Student: The target is an HTH-type FeoC domain-containing transcriptional regulator from Clostridium: MLSKLLEGLEKALKNYKIKLTDNQIQSLSEILDFYSGGVIPMRTVRRELNLSMDETEDLMIYLETKGILKSAYKVYCPDKSECIREEIYDDVRDIPKAHCDKCDERCIYLKNIIVVFKVV

The starting nanobody is: QVQLQESGGGLVQAGGSLRLSCAGSGRTSHILSMAWFRQAPGKEREFVSSIILAEGYTVYRDSVKGRFTIARDNAANAVYLQMNSLKPEDTAVYYCAAQGRFSIDFYWGQGTQVTVSS

Modelled complex:
Amino acid sequence: MLSKLLEGLEKALKNYKIKLTDNQIQSLSEILDFYSGGVIPMRTVRRELNLSMDETEDLMIYLETKGILKSAYKVYCPDKSECIREEIYDDVRDIPKAHCDKCDERCIYLKNIIVVFKVV
Amino acid sequence: QVQLQESGGGLVQAGGSLRLSCAGSGRTSHILSMAWFRQAPGKEREFVSSIILAEGYTVYRDSVKGRFTIARDNAANAVYLQMNSLKPEDTAVYYCAAQGRFSIDFYWGQGTQVTVSS
């Protein structure tokens, strides 16, 4: 395990609102290392740290405020995968503005975007 | 849980202006975007405008572009819809909506009536 990652994580979590155990922090550091440079699944963090969904969401947002994670945007097309095969966008402005013939206007904005987190 | 409260609706003559407000409360740090929808009697609810709160990125229904402006106040967890050059066809109940970061579920306000007389 990278000692710098664990040390940085311990520092970031020192004053977090929930006191995580040493085992939880170790598990989180291992997950962050495994998914380095990519999307970290929130479900994996929830399961491995034995947290509620709300606690996991709050933790992931907190890690973003500390620069450990960054938000990206996943867009779904309910009709076919080809409209959203490249569905993860780092910048919301890169999501196509044009109406998708198969998704109407919904694939760009309110109904078809969720946040995922990438490990910085 | 997020709760939304609209205000600013009313009766206005064609060509006039109104400003709608929507304030959010509760777990607002989890909100990705806020939007306005409207529903006229006998018609389906339709999208009007949206804004992604963190980015300030906006989208408008074509029929309102240039007349309506959505704006955010992130400190107040609020969005506004400035409606100018109003037309009788803009008459509807206007609903504020919010989408959370991690779910496609929406939170909806109670709606506010906008009536544009000719």

With each chain numbered sequentially, how does it sit?

Tutor: CDR1's R27 and H30 face an acidic helical patch, target D54, E57 and D58. CDR2 covers target V92 and R93. In CDR3, R101 pairs backbones with target strand residue V115, while F102 nestles among target M42, E57, I61, V115 and F117. All structures and outcomes here are computed, without experimental confirmation.

Student: What does the first trial, Q99K in CDR3, do?

Tutor: The modelled interface improves. Glutamine only grazes the target, whereas lysine lies against target K111 and hydrogen-bonds to the I113 backbone, probably thanks to its longer reach. This becomes the working design.

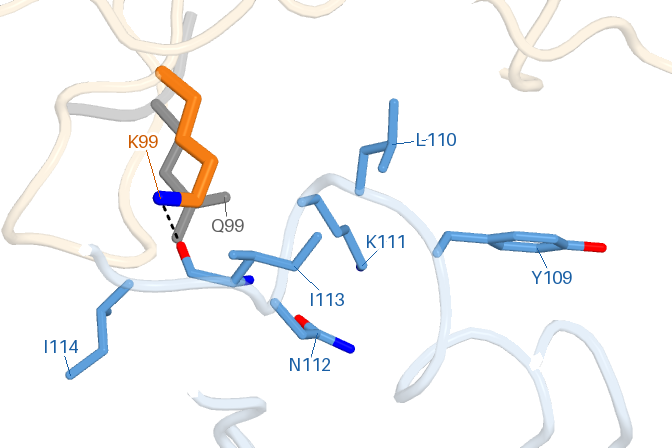
Q99K near target K111 and I113, with the old side chain gray, the new orange and target residues blue. Dashes in these pictures mark polar contacts in a single prediction; the discussion ignores those that don't recur across predictions.

Student: And R101W, further along CDR3?

Tutor: Predicted affinity is lower. Tryptophan keeps the backbone pairing and reaches target F117, but loses the salt bridge to target E64. Its bulk may suit this strand edge poorly.

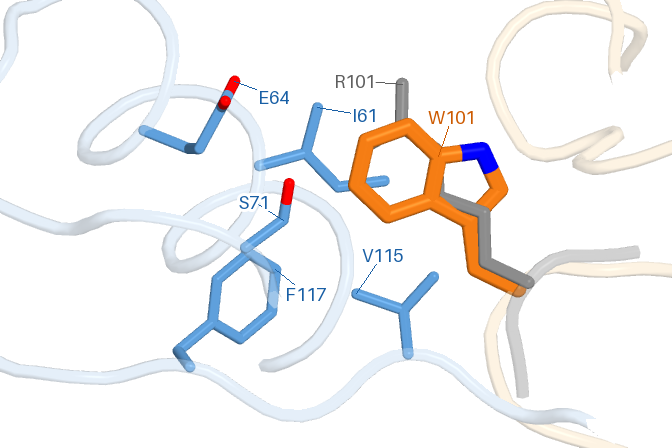
R101W beside target E64, V115 and F117.

Student: What about F102L next door?

Tutor: The calculation strongly disfavors it. Leucine retains target M42 and E57 but loses I61, V115 and F117, suggesting that the ring is needed to span helix and strand.

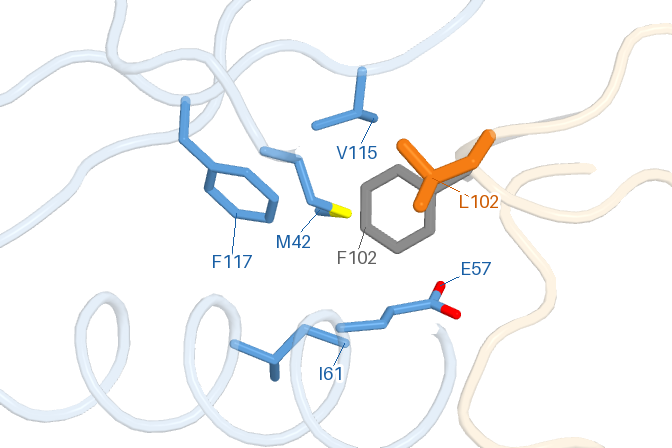
F102L among target M42, I61 and F117.

Student: How does R27F+H30N fare in CDR1?

Tutor: The modelled interface deteriorates. R27's salt bridges to target D54 and D58 vanish, as does H30's hydrogen bond to D58. Neither replacement offers this acidic patch a positive charge.

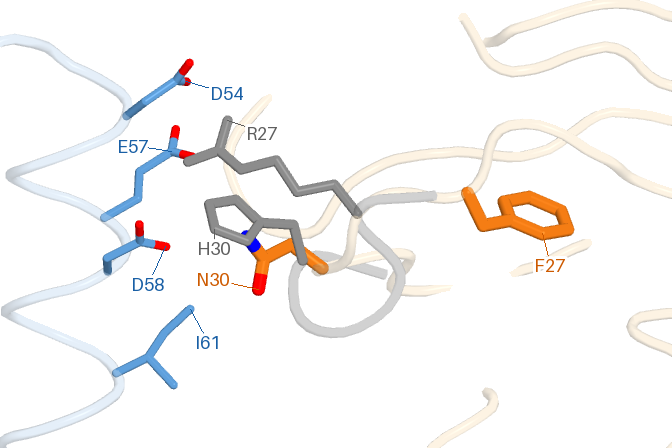
R27F+H30N facing target D54, E57 and D58.

Student: And L32N+Y57G, across CDR1 and CDR2?

Tutor: Predicted affinity is far lower, and the binder cannot be placed reliably. Beforehand, L32 covers target I113 and V115, and Y57 meets target V92, R93, K97 and L110. Losing nonpolar surface at either position could be responsible.

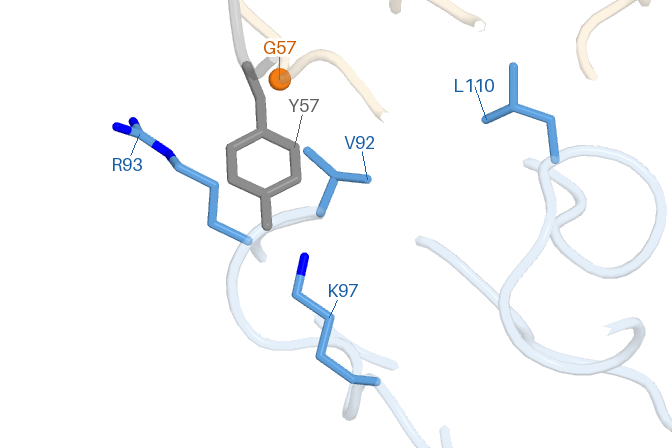
Y57G with target V92, R93 and K97.

Student: What comes of E55Q+R101K?

Tutor: The pair is computed to be favorable and joins the working design. In CDR2, glutamine keeps the hydrogen bond to target Y73, giving up a salt bridge to target R93 but perhaps relieving repulsion from D91. Lysine preserves the backbone pairing without bridging to target E64, so that bridge seems dispensable. Neither edit can be credited alone.

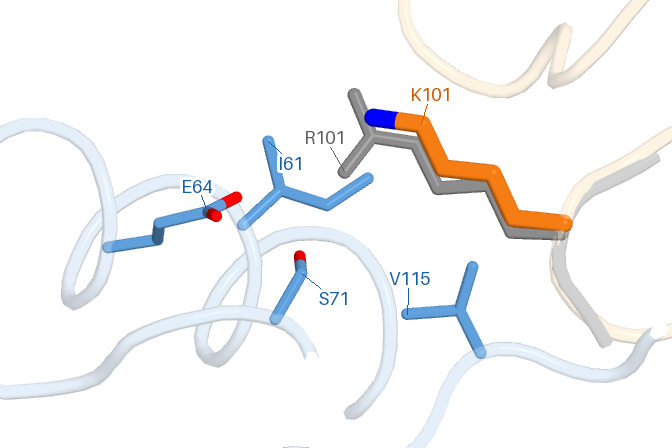
R101K near target E64 and V115.

Student: How about S50R+I52Q+Y57L+S103R, mostly in CDR2?

Tutor: The modelled interface deteriorates sharply. R50 reaches target L110, but position 57 moves from target R93 to Y109, and Q55 loses its bond to target Y73. Q52 also puts a polar group against nonpolar target V92, a possible further cost.

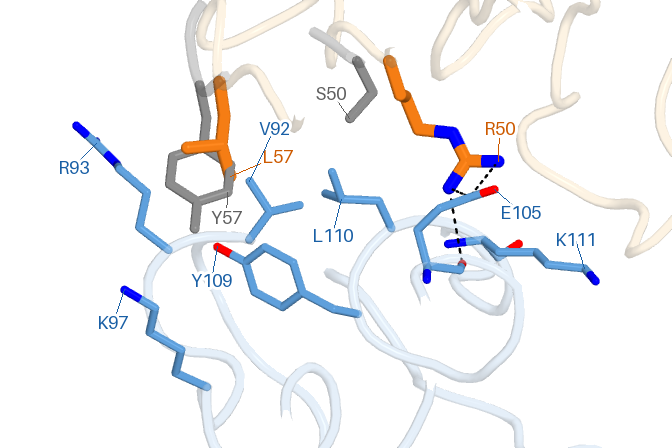
S50R+Y57L near target R93, Y109 and L110.

Student: And S29Y+H30T+S103P+I104F, in CDR1 and CDR3?

Tutor: That set is computed to be very unfavorable. Y29 takes over H30's hydrogen bond to target D58, but F102 loses target V115, F104 shifts from target K111 to P78, and binder D105 approaches like-charged target E57. Proline may be distorting CDR3.

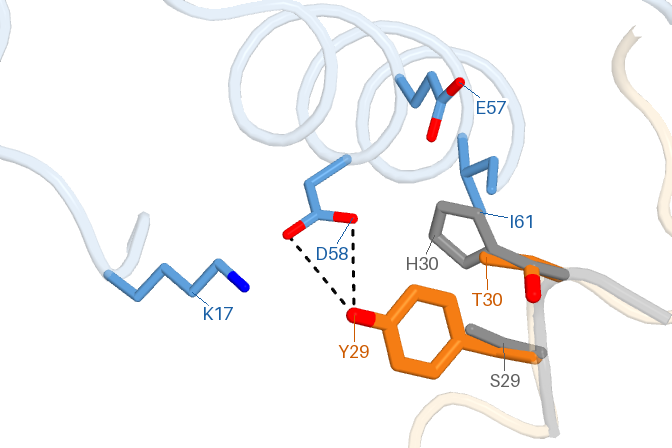
S29Y+H30T beside target D58 and I61.

Student: What does S29N+I52P+Y57P+I104L do?

Tutor: Predicted affinity is about unchanged, so the working design stays. CDR2 lets go of target Y73, V92 and R93, while position 104 trades target K111 for N112 and I114, possibly compensating.

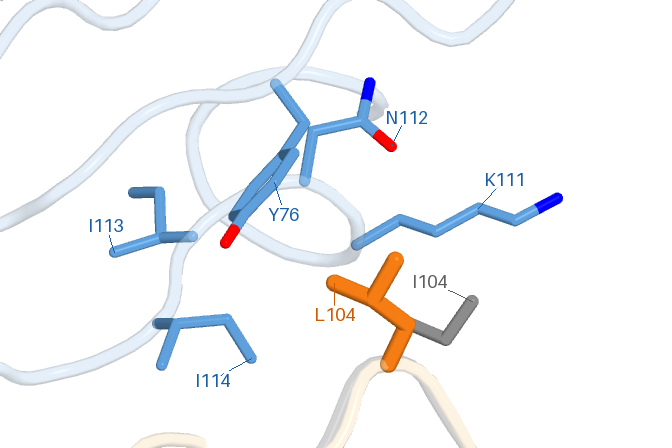
I104L near target K111, N112 and I114.

Student: And S29T+S33L+K99P+F102L?

Tutor: It is heavily disfavored by the calculation, with no dependable binding arrangement. F102L is already costly alone, and proline cannot supply K99's side-chain hydrogen bond to target I113, though their shares are unknown.

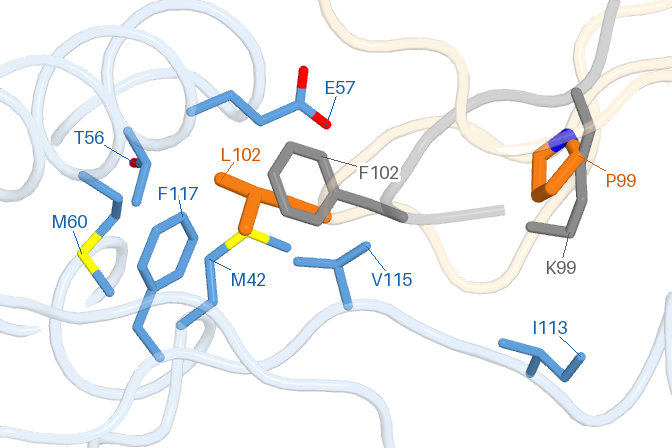
K99P+F102L with target M42, I113 and F117.

Student: What about R27W+S33K+Y57A+K101R, spanning all three loops?

Tutor: Predicted affinity is much lower, and the binder's placement is uncertain. The edits remove R27's charge from the acidic patch and Y57's ring from target R93. Either could matter, but there are no trustworthy new contacts to interpret.

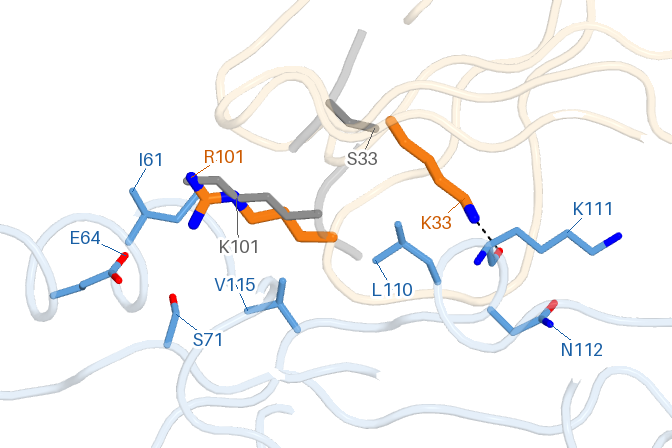
S33K+K101R with target E64, L110 and V115.

Student: How does H30S+S33A+V59D+I104F fare?

Tutor: The calculation favors it, and all four edits are carried forward. Small, nonpolar A33 meets target L110, D59 in CDR2 forms a salt bridge with target K97, and F104 rests against target Y76, N112 and I114. Together these apparently outweigh losing H30's bond to target D58. I104F also appears in a disfavored set, so context matters.

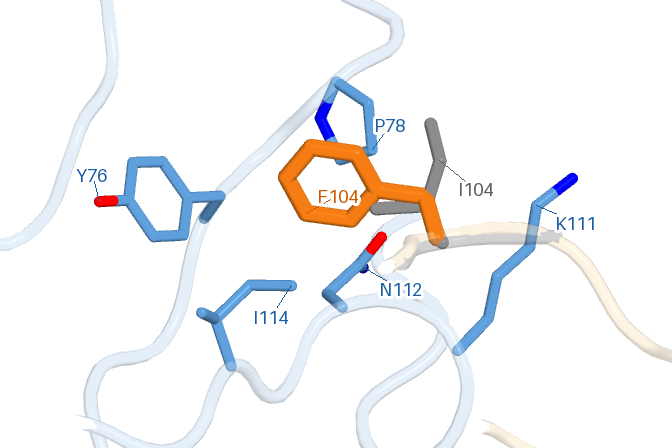
I104F beside target Y76, N112 and I114.

Student: From there, what of R27N+Q55E+Y57F+S103L?

Tutor: The modelled interface deteriorates greatly. Asparagine gives up R27's salt bridges, E55 again puts negative charge near target D91, and F104 loses target N112. Poorer charge matching is a plausible cause.

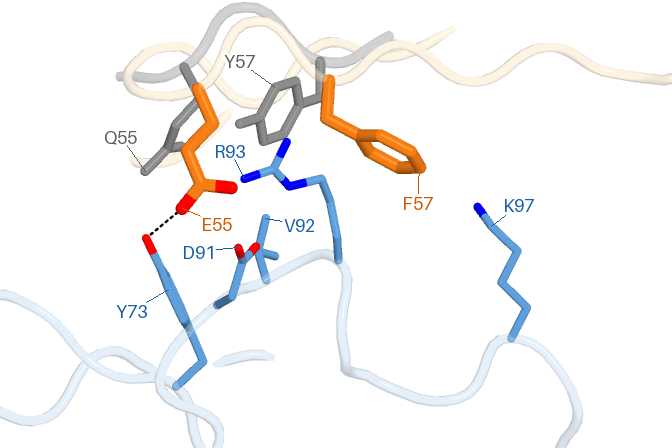
Q55E+Y57F near target Y73, D91 and R93.

Student: And F102M+F104L in CDR3?

Tutor: This is computed to be unfavorable. L104 keeps the same partners, while M102 loses target V115. That hints again at a need for the ring at 102, although this trial doesn't isolate it.

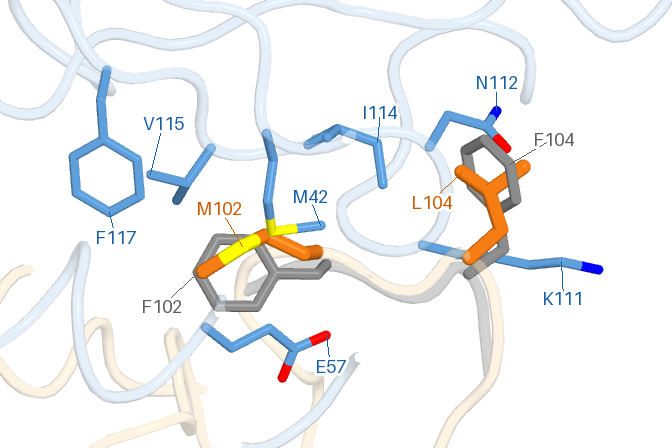
F102M+F104L among target M42, I114 and V115.

Student: What happens with S30P+I52V+Y57S+F104Y?

Tutor: Predicted affinity is lower. V52 and Y104 retain their neighbors, but little S57 largely withdraws from target V92 and R93. R27 also loses its bridges to target E57 and D58, perhaps because proline reshapes CDR1.

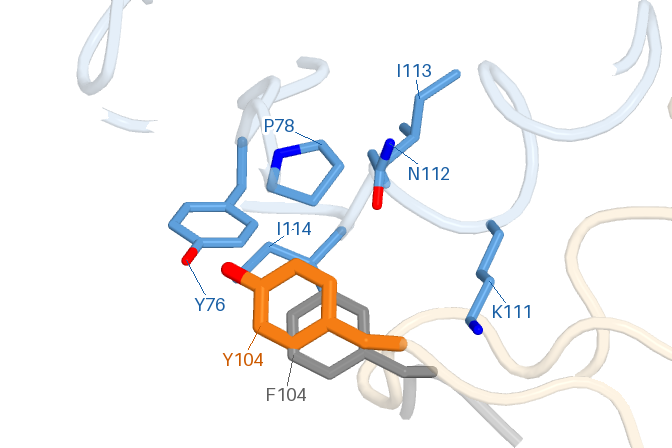
F104Y near target Y76, N112 and I114.

Student: And L32K+Y57F?

Tutor: The calculation strongly disfavors the pair and finds no convincing way to dock the binder. Y57F removes only a hydroxyl, whereas L32K brings charge to a nonpolar contact with target I113. Lysine is the likelier culprit, though that is unproven.

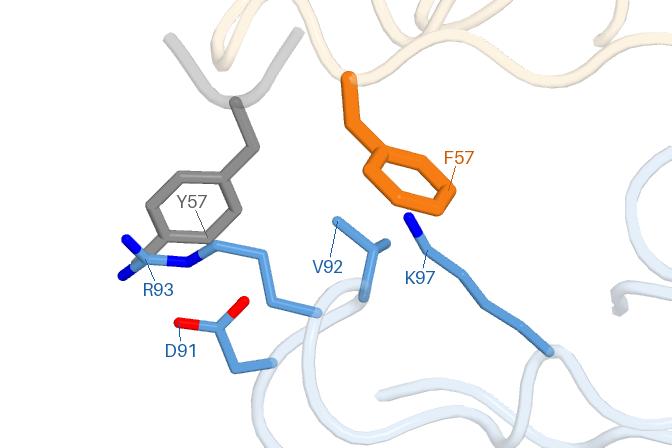
Y57F with target V92 and R93.

Student: How about S30D+Y57L+D59W+K101R?

Tutor: The modelled interface deteriorates. R101 regains target E64, but salt bridges from binder 59 to target K97 and from R27 to target D54 disappear. D30 also sits by target E57 and D58, which probably repel it.

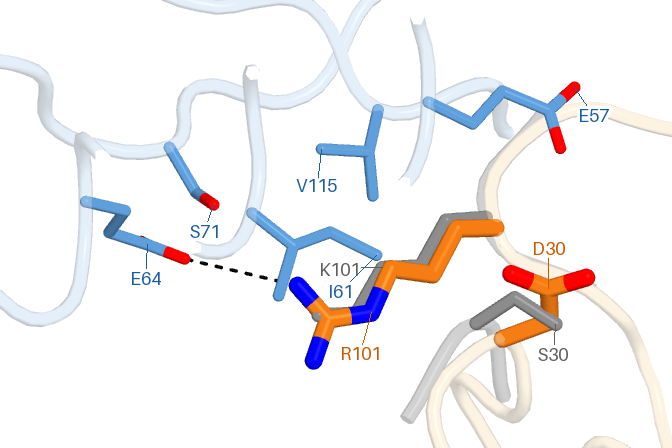
S30D+K101R near target E57, E64 and V115.

Student: What does S30L+S50F give?

Tutor: It is computed to be roughly neutral and isn't kept. L30 reaches target E57, and F50 covers target Y109 and L110, where the serines make little contact. The added contacts don't explain the lack of gain.

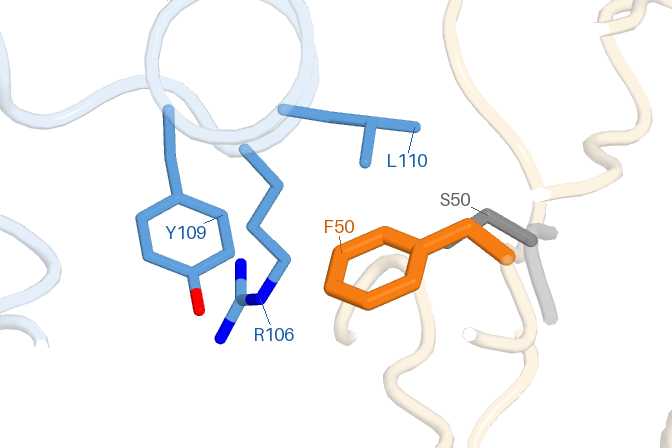
S50F beside target Y109 and L110.

Student: And I52W in CDR2?

Tutor: Predicted affinity hardly moves, so isoleucine stays. Tryptophan extends beyond target V92 to Y73, L110 and I113. There seems to be room for bulk, but no clear reward.

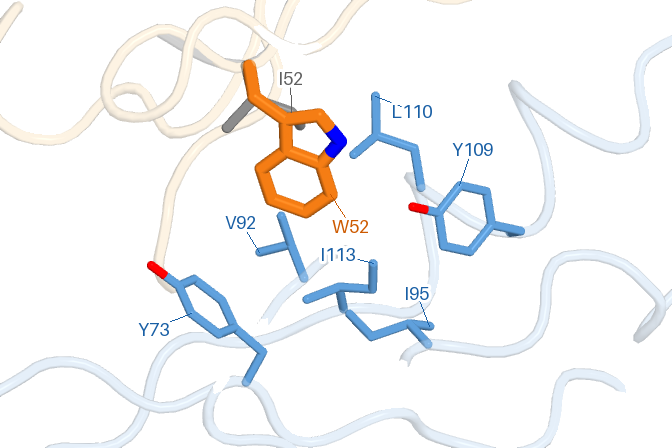
I52W among target Y73, V92, L110 and I113.

Student: Which design is best overall?

Tutor: The working design with H30S+S33A+E55Q+V59D+Q99K+R101K+I104F. Its interface is confidently modelled, and the calculation favors it far above the start: QVQLQESGGGLVQAGGSLRLSCAGSGRTSSILAMAWFRQAPGKEREFVSSIILAQGYTDYRDSVKGRFTIARDNAANAVYLQMNSLKPEDTAVYYCAAKGKFSFDFYWGQGTQVTVSS

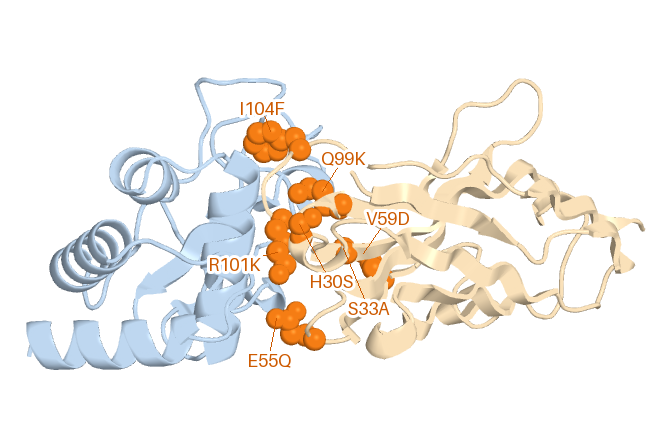
The final complex, with the target pale blue, the binder pale orange and side chains that differ from the start as orange spheres.

Student: So what does this target want from a binder?

Tutor: In CDR3, the predictions favor phenylalanine at 102 between the target's helices and strand, lysine at 99 reaching the target I113 backbone, and backbone pairing from 101 to target V115.

Evidence elsewhere comes from combined edits. It points to positive R27 at the acidic patch, nonpolar L32 on target I113, small A33 by target L110, neutral Q55 near target D91, Y57 over target V92 and R93, acidic D59 opposite target K97, and F104 against target Y76 and I114.

The predictions argue against removing the ring at 102, tryptophan at 101, polar residues at 32, tiny ones at 57 and negative charge facing the target's acids. Extra bulk at 50 or 52 adds contact without a computed benefit.